# Editing a minibinder against Cas2

The target was the CRISPR-associated endoribonuclease Cas2 from Gammaproteobacteria.

Target sequence: MSQYIICYDISCAKRLRKAAKILQGVAIRVQKSVYLLVASERELKKCWQQLVSIVSDSEDLLTCYCVPAHSPLQMFGANVLQEGLFWSGLVEPIKANNMA

Starting minibinder: SLSSASVEISAIVIPLSPSKLLVILPVRASGKRLKKVYVIDLDDPDGFDRMREAFLEAFRERFGDSPDSEEEYRRFKESLDEIIEEIREYVRSR

Co-folded model of the target and the binder:
Amino acid sequence: MSQYIICYDISCAKRLRKAAKILQGVAIRVQKSVYLLVASERELKKCWQQLVSIVSDSEDLLTCYCVPAHSPLQMFGANVLQEGLFWSGLVEPIKANNMA
Amino acid sequence: SLSSASVEISAIVIPLSPSKLLVILPVRASGKRLKKVYVIDLDDPDGFDRMREAFLEAFRERFGDSPDSEEEYRRFKESLDEIIEEIREYVRSR
């Protein structure tokens, strides 16, 4: 089991709702368009394939970062307390979308 | 803070490794939203400055030339610099 932060920037409301629906079933929302996924690599790949199938390669951004075990999550600025609680995870960053 | 109804920012900061820091910056201004993500290389002495410039550029691109865009940009820059200083202090305490 590993921990991943999945971020997206989706310009279309229809695609945005689809991405949120996929992630809210398997992950904890850290804030709008940012999710913490605690999963095996196999489960991540399945979730990732679903997300890739709905995003636009020219209009949207989709990234995934591996989070080390026990890594703290800190928040600063306005609305410091956001939706959801946060976990620390281990591991290397994974970028499937090449944030071009 | 409560008086900044036109520009609100926060930062979510997550260490990815001893040298890499994930920063997620949600922004609200003019009824619009922007979320920018940046990974700072803490071994780069210019890492925070590069992040700052990336966030400033992203804000300007998303919020364009509106009647209040100059004032919003100035307020964004001030709030961003305060948050960056908090992040620098957090990094120093590690």

All structures and effects on binding described here came from computation, not experiment.

## Round 1: Pro15Val and Ile87Phe

With Pro15Val and Ile87Phe, predicted binding was much weaker than for the starting design, which remained the baseline. In the binder's first strand, Pro15 had made a backbone hydrogen bond to target Ser71 and rested against Pro72. Ile87, in the binder's second helix, had contacted target Phe76. The variant could not be placed reliably, leaving its contacts unknown.

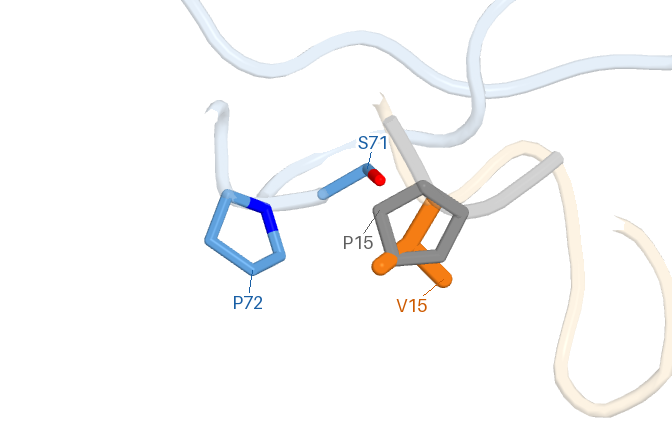
Pro15Val is overlaid on the earlier pose near target Ser71 and Pro72, with the old side chain gray, the new one orange and target residues blue. Here and below, any dashes link polar atoms that lie close in one sampled model; some don't hold up in repeat predictions, and the text doesn't count them.

## Round 2: Ile9Leu and Glu86Gly

Ile9Leu and Glu86Gly left predicted binding about the same and were not kept. Binder Leu9 preserved the first strand's backbone hydrogen bond with target Ala78. In the second helix, glycine gave up most of Glu86's contact with target Phe76, suggesting that this contact was dispensable.

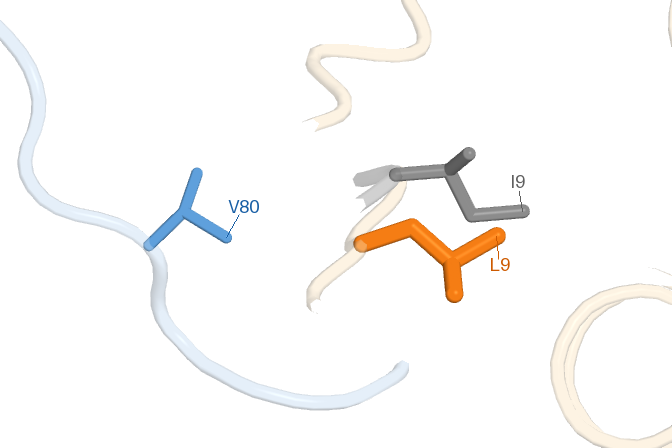
Ile9Leu is shown beside target Val80.

## Round 3: Val13Glu and Ile83Thr

Val13Glu and Ile83Thr had a negative predicted effect and were dropped. Binder Val13 had paired its backbone with target Gln74 and touched Phe76, while the helical Ile83 had lain against target Gly77. Both edits made hydrophobic positions more polar, but without a dependable pose the cause stayed unclear.

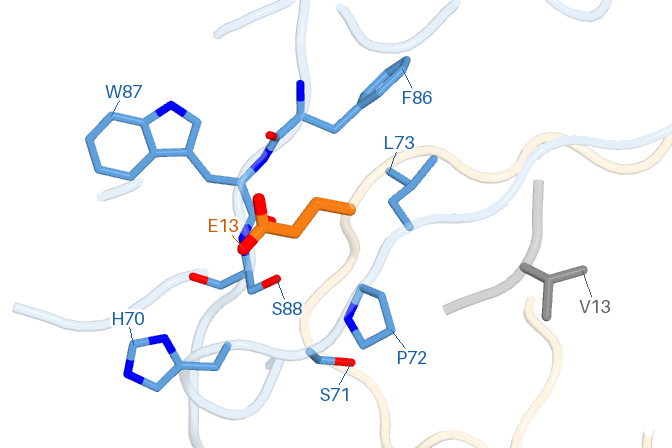
Val13Glu is overlaid on the earlier pose near target residues including Ser71, Pro72 and Leu73.

## Round 4: Arg62Met and Glu86Arg

After Arg62Met and Glu86Arg, predicted binding was essentially unchanged, as was the baseline. Position 62, in the binder's first helix, had no stable target contact either way. Binder Arg86 met target Phe76 as glutamate had, so charge seemed unimportant there. Elsewhere, binder Ile12 gained contact with target Val80, while the contacts with Gly77 from Ile83 and Ala78 from Ile9 lapsed.

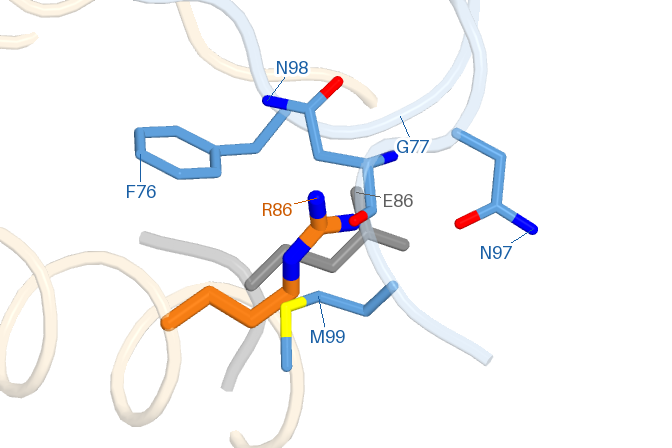
Glu86Arg is shown with target residues including Phe76 and Gly77.

## Round 5: Leu2Asn and Arg33Phe

Leu2Asn and Arg33Phe strengthened predicted binding and gave a new baseline. Binder position 2, in a loop, made no lasting target contact. In the third strand, Arg33 had held a positive charge close to target Lys32. Phenylalanine kept the contact without the like charge, plausibly relieving repulsion. Binder Lys35 also gained a salt bridge with target Asp9.

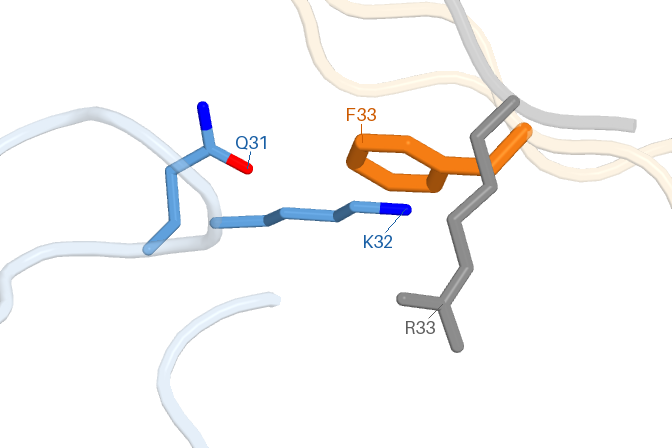
Arg33Phe is shown with target Gln31 and Lys32.

## Round 6: Pro15Phe and Lys35Leu

For Pro15Phe with Lys35Leu, the predicted effect was strongly positive, and both were carried forward. Binder Phe15 kept the backbone bond to target Ser71 but lost the Pro72 contact. In the third strand, Lys35 had touched target Val34, bonded to the Tyr8 backbone and formed a salt bridge with Asp9. Leucine instead nestled against target Cys7, Asp9 and Ser33, bonding to Asp9 through its backbone.

Binder Arg62 took over the salt bridge, and binder Ile12 reached target Val34. Hydrophobic packing around Cys7, with Asp9 still paired, may explain the gain, although neither edit was tested alone.

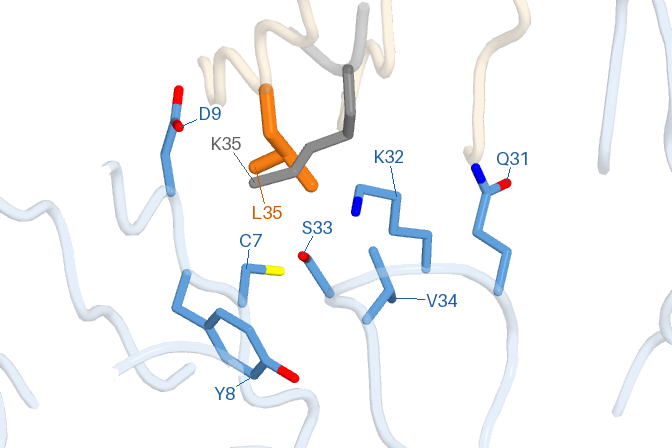
Lys35Leu is shown with target residues including Cys7, Asp9, Ser33 and Val34.

## Round 7: Arg62Phe and Tyr90His

Arg62Phe and Tyr90His made predicted binding far weaker and were discarded. No trustworthy pose emerged. Phenylalanine could not maintain binder Arg62's salt bridge with target Asp9, which had not existed in round 4. Histidine offered a smaller, more polar ring where Tyr90, in the binder's second helix, had covered target Gln74 and Phe76. Either could have been costly.

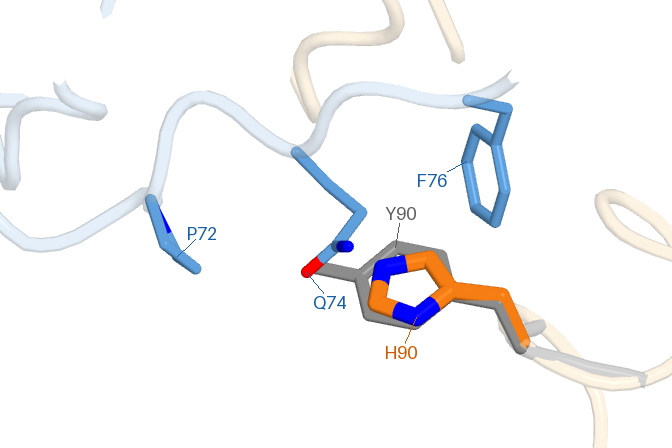
Tyr90His is overlaid on the earlier pose near target Pro72, Gln74 and Phe76.

## Round 8: Phe15Leu and Pro26Phe

With Phe15Leu and Pro26Phe, the predicted effect was strongly negative, so the baseline stood. Binder Leu15 retained the backbone bond to target Ser71. In the second strand, Phe26 added target Val34 to proline's contact with Gln31. However, binder Phe33 lost contact with target Ser33, and binder Leu35 lost its backbone bond to target Asp9. The bulky ring may have displaced the third strand, though Leu15 could also have contributed.

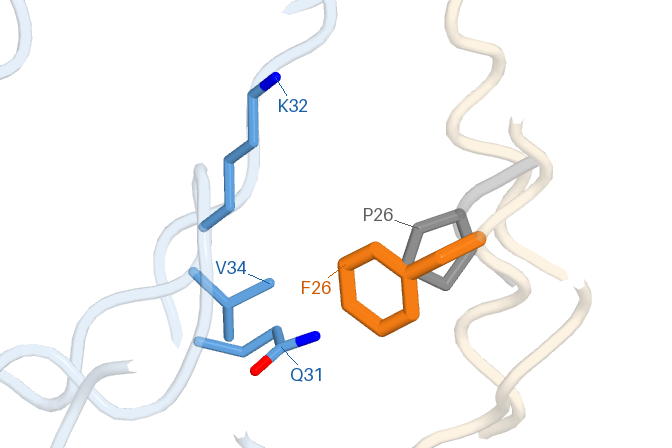
Pro26Phe is shown with target Gln31, Lys32 and Val34.

## Round 9: Val13Ser and Lys36Arg

Val13Ser and Lys36Arg gave stronger predicted binding and joined the baseline. Binder Ser13 kept the backbone pairing with target Gln74 but no longer reached Phe76. In the third strand, Lys36 had lacked a consistent partner, whereas arginine formed a salt bridge with target Asp9 and lay against Leu61. Its broad, charged end group suits a carboxylate, making it the likelier contributor.

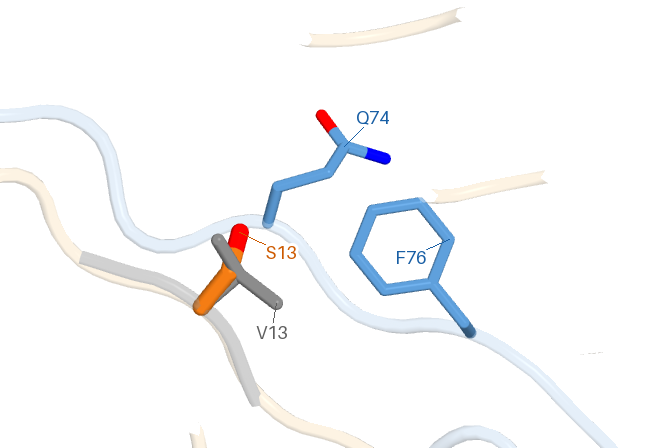
Val13Ser is shown with target Gln74 and Phe76.

## Round 10: Val37Pro and Ser79Lys

The pair Val37Pro and Ser79Lys had a positive predicted effect and was retained. In the baseline, binder Val37 had touched target Tyr65. Proline's compact, nonpolar ring fitted against Cys7, Leu61 and Thr63 as well, though binder Arg36 lost target Leu61 and binder Phe33 lost target Ser33. Position 79, in the second helix, had no regular target contact before or after, so the proline probably mattered more.

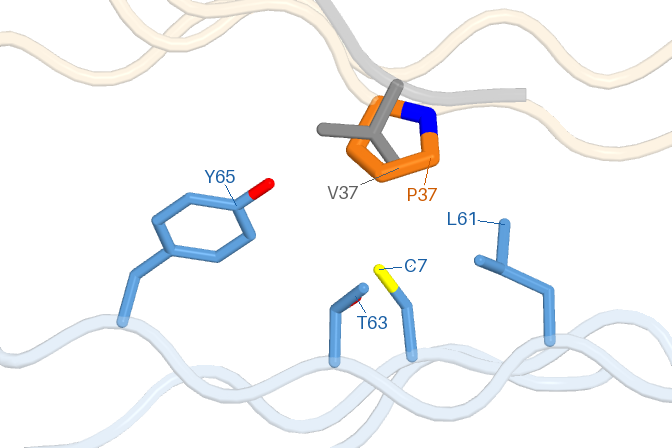
Val37Pro is shown with target Cys7, Leu61, Thr63 and Tyr65.

## Round 11: Ile9Ala and Leu34Tyr

Under Ile9Ala and Leu34Tyr, predicted binding weakened, and neither was kept. Binder Ala9 lost the backbone bond with target Ala78 and only grazed that loop. Tyr34, in the binder's third strand, brushed target Asp9 as lightly as leucine had. A larger aliphatic residue at position 9 may help hold the strand in place.

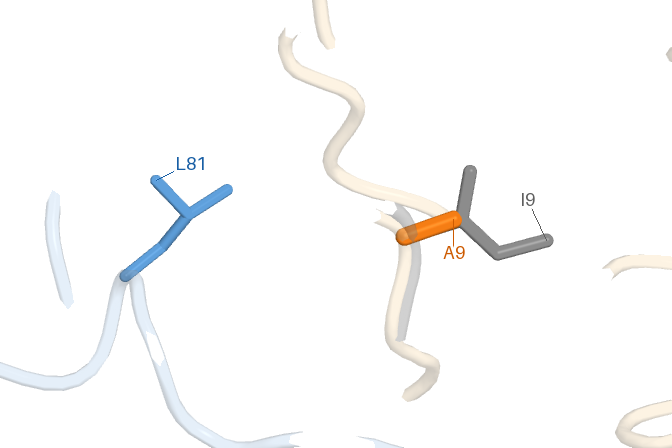
Ile9Ala is shown beside target Leu81.

## Round 12: Ser30Gly and Glu89Ala

Ser30Gly and Glu89Ala had a neutral predicted effect and were left out. Neither binder position, one in a loop and one in the second helix, engaged the target consistently before or after. Binder Ile83 lost contact with target Gly77 at no evident cost.

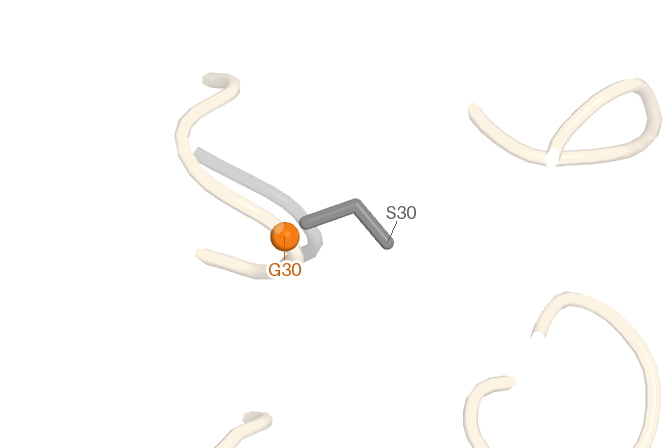
Ser30Gly is shown, with no target residue close enough to draw.

## Round 13: Lys79Tyr and Ile87Arg

With Lys79Tyr and Ile87Arg, predicted binding was weaker, and the baseline held. Binder Tyr79 newly reached target Phe76, but Arg87 gave up isoleucine's contact with that ring, and binder Tyr90 lost it too. Binder Ile14 also shifted from target Ile5 toward Ser71. A charge replacing a hydrophobic residue may have unsettled the helix against Phe76.

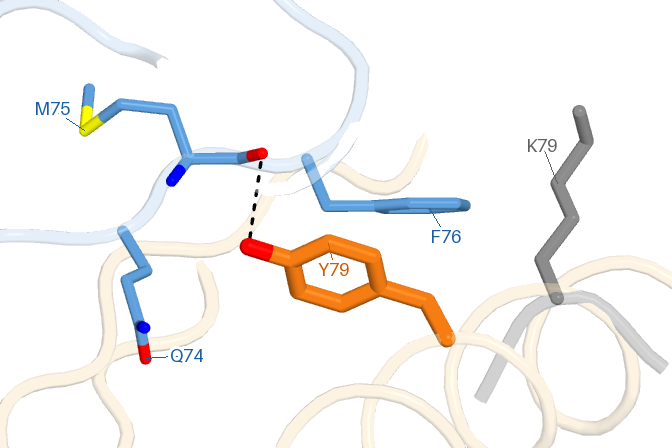
Lys79Tyr is shown near target Gln74, Met75 and Phe76, with the old binder overlaid on the new pose.

## Round 14: Ile14Ala and Pro26Ser

Ile14Ala and Pro26Ser scarcely altered predicted binding and were not adopted. In the first strand, binder Ile14 had sat against target Ile5, Val67 and Leu73, which alanine only skimmed. Binder Ser26 replaced proline's packing against target Gln31 with a hydrogen bond. Either the edits offset each other or both positions were tolerant.

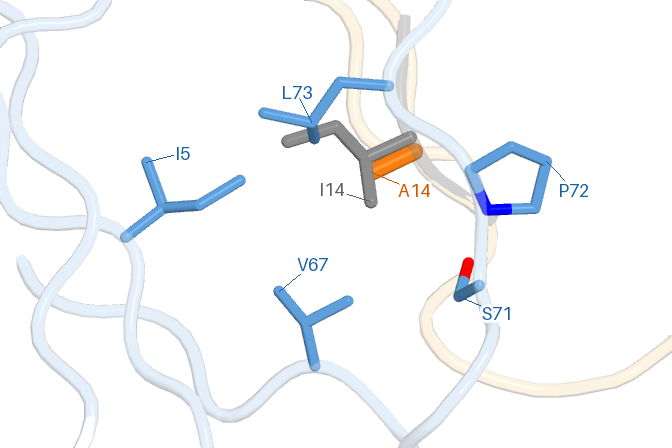
Ile14Ala is shown with target residues including Ile5, Val67 and Leu73.

## Round 15: Ser13Val and Ile14Ala

Ser13Val with Ile14Ala also left predicted binding level, so the baseline stayed. Binder Val13 regained target Phe76 and kept the Gln74 backbone bond, while Ala14 again made only glancing contacts. Being tolerated alongside different edits suggested that alanine cost little at position 14.

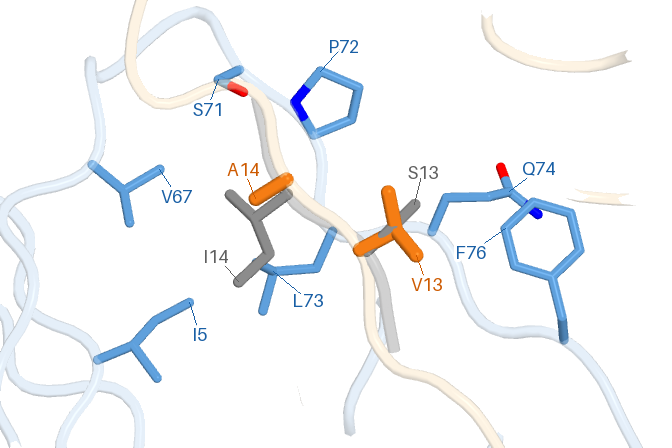
Ser13Val and Ile14Ala are shown with target residues including Val67, Leu73, Gln74 and Phe76.

## Round 16: Phe15Trp and Arg94Met

For Phe15Trp and Arg94Met, the predicted effect was negligible, and neither was retained. Binder Trp15 kept the backbone bond to target Ser71 and added contact with Pro72, so a larger aromatic ring apparently fitted. The binder's terminal residue 94 only brushed target Pro72 in either form.

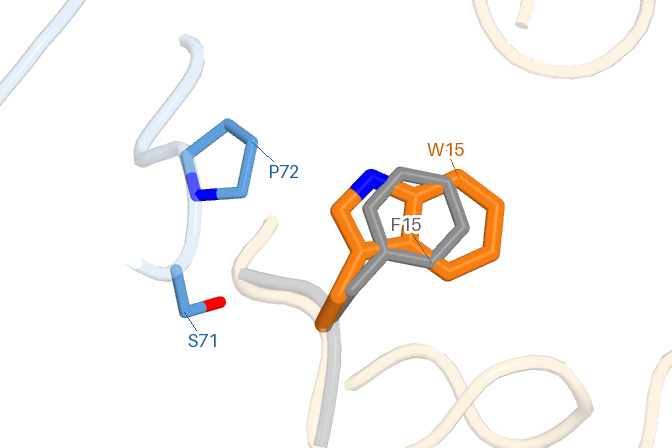
Phe15Trp is shown with target Ser71 and Pro72.

## Round 17: Ile9Tyr and Ile87Tyr

Ile9Tyr and Ile87Tyr weakened predicted binding and were set aside. Binder Tyr87 stayed against target Phe76 and added a hydrogen bond to the Gln74 backbone. However, Tyr9 lost the bond with target Ala78, binder Ala11 lost its packing against target Phe76, and binder Ile14 left target Ile5 and Leu73. Either large ring may have pushed the first strand out of position.

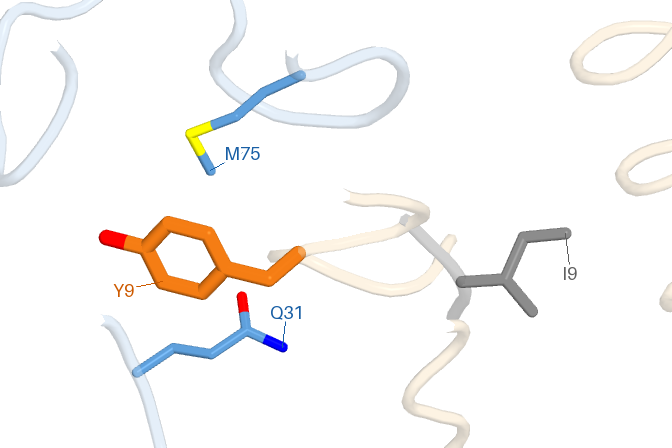
Ile9Tyr is shown near target Gln31 and Met75, with the old binder overlaid on the new pose.

## Round 18: Ser13Ile and Glu86Lys

After Ser13Ile and Glu86Lys, predicted binding was about the same, and the baseline was unchanged. Binder Ile13 kept the backbone bond with target Gln74 and added packing against Gln74 and Phe76. Binder Lys86 contacted Phe76 as glutamate had. Binder Ala11 and Ile83 lost packing against target Phe76 and Gly77, respectively, perhaps cancelling any gain.

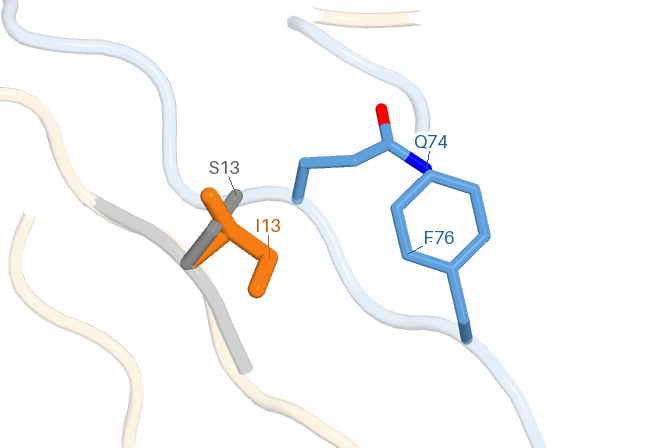
Ser13Ile is shown with target Gln74 and Phe76.

## The final design

The best design came from round 10 and carried Leu2Asn, Val13Ser, Pro15Phe, Arg33Phe, Lys35Leu, Lys36Arg, Val37Pro and Ser79Lys. Its predicted binding was much stronger than the starting design's, with a confidently modelled interface.

Final sequence: SNSSASVEISAISIFLSPSKLLVILPVRASGKFLLRPYVIDLDDPDGFDRMREAFLEAFRERFGDSPDSEEEYRRFKEKLDEIIEEIREYVRSR

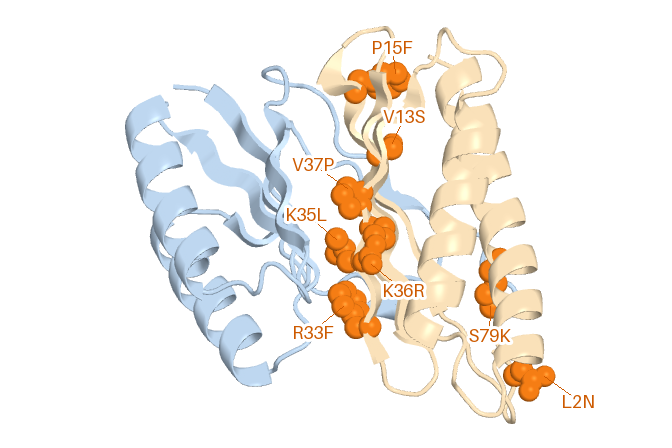
The final complex is shown with the target pale blue, the binder pale orange and side chains that differ from the start as orange spheres.

## What the predictions favor against Cas2

Because edits came in pairs, individual preferences remained inferences. The predictions favored backbone hydrogen bonds from binder positions 9, 11, 13 and 15 to target Ala78, Phe76, Gln74 and Ser71. Isoleucine or leucine suited position 9, serine, valine or isoleucine suited 13, and an aromatic ring suited 15.

Around target Cys7, Leu61, Thr63 and Tyr65, they favored nonpolar packing from binder Leu35 and Pro37. Binder Arg36 and Arg62 complemented target Asp9, while uncharged Phe33 suited target Lys32. Binder Ile87 and Tyr90 covered target Phe76, whereas neighboring position 86 was permissive.

The predictions argued against a positive charge at binder position 33, alanine or tyrosine at 9, glutamate at 13, valine or leucine at 15 and a bulky ring at 26. They also disfavored aromatic or charged replacements for Ile87, and replacing Tyr90 together with the salt-bridged Arg62.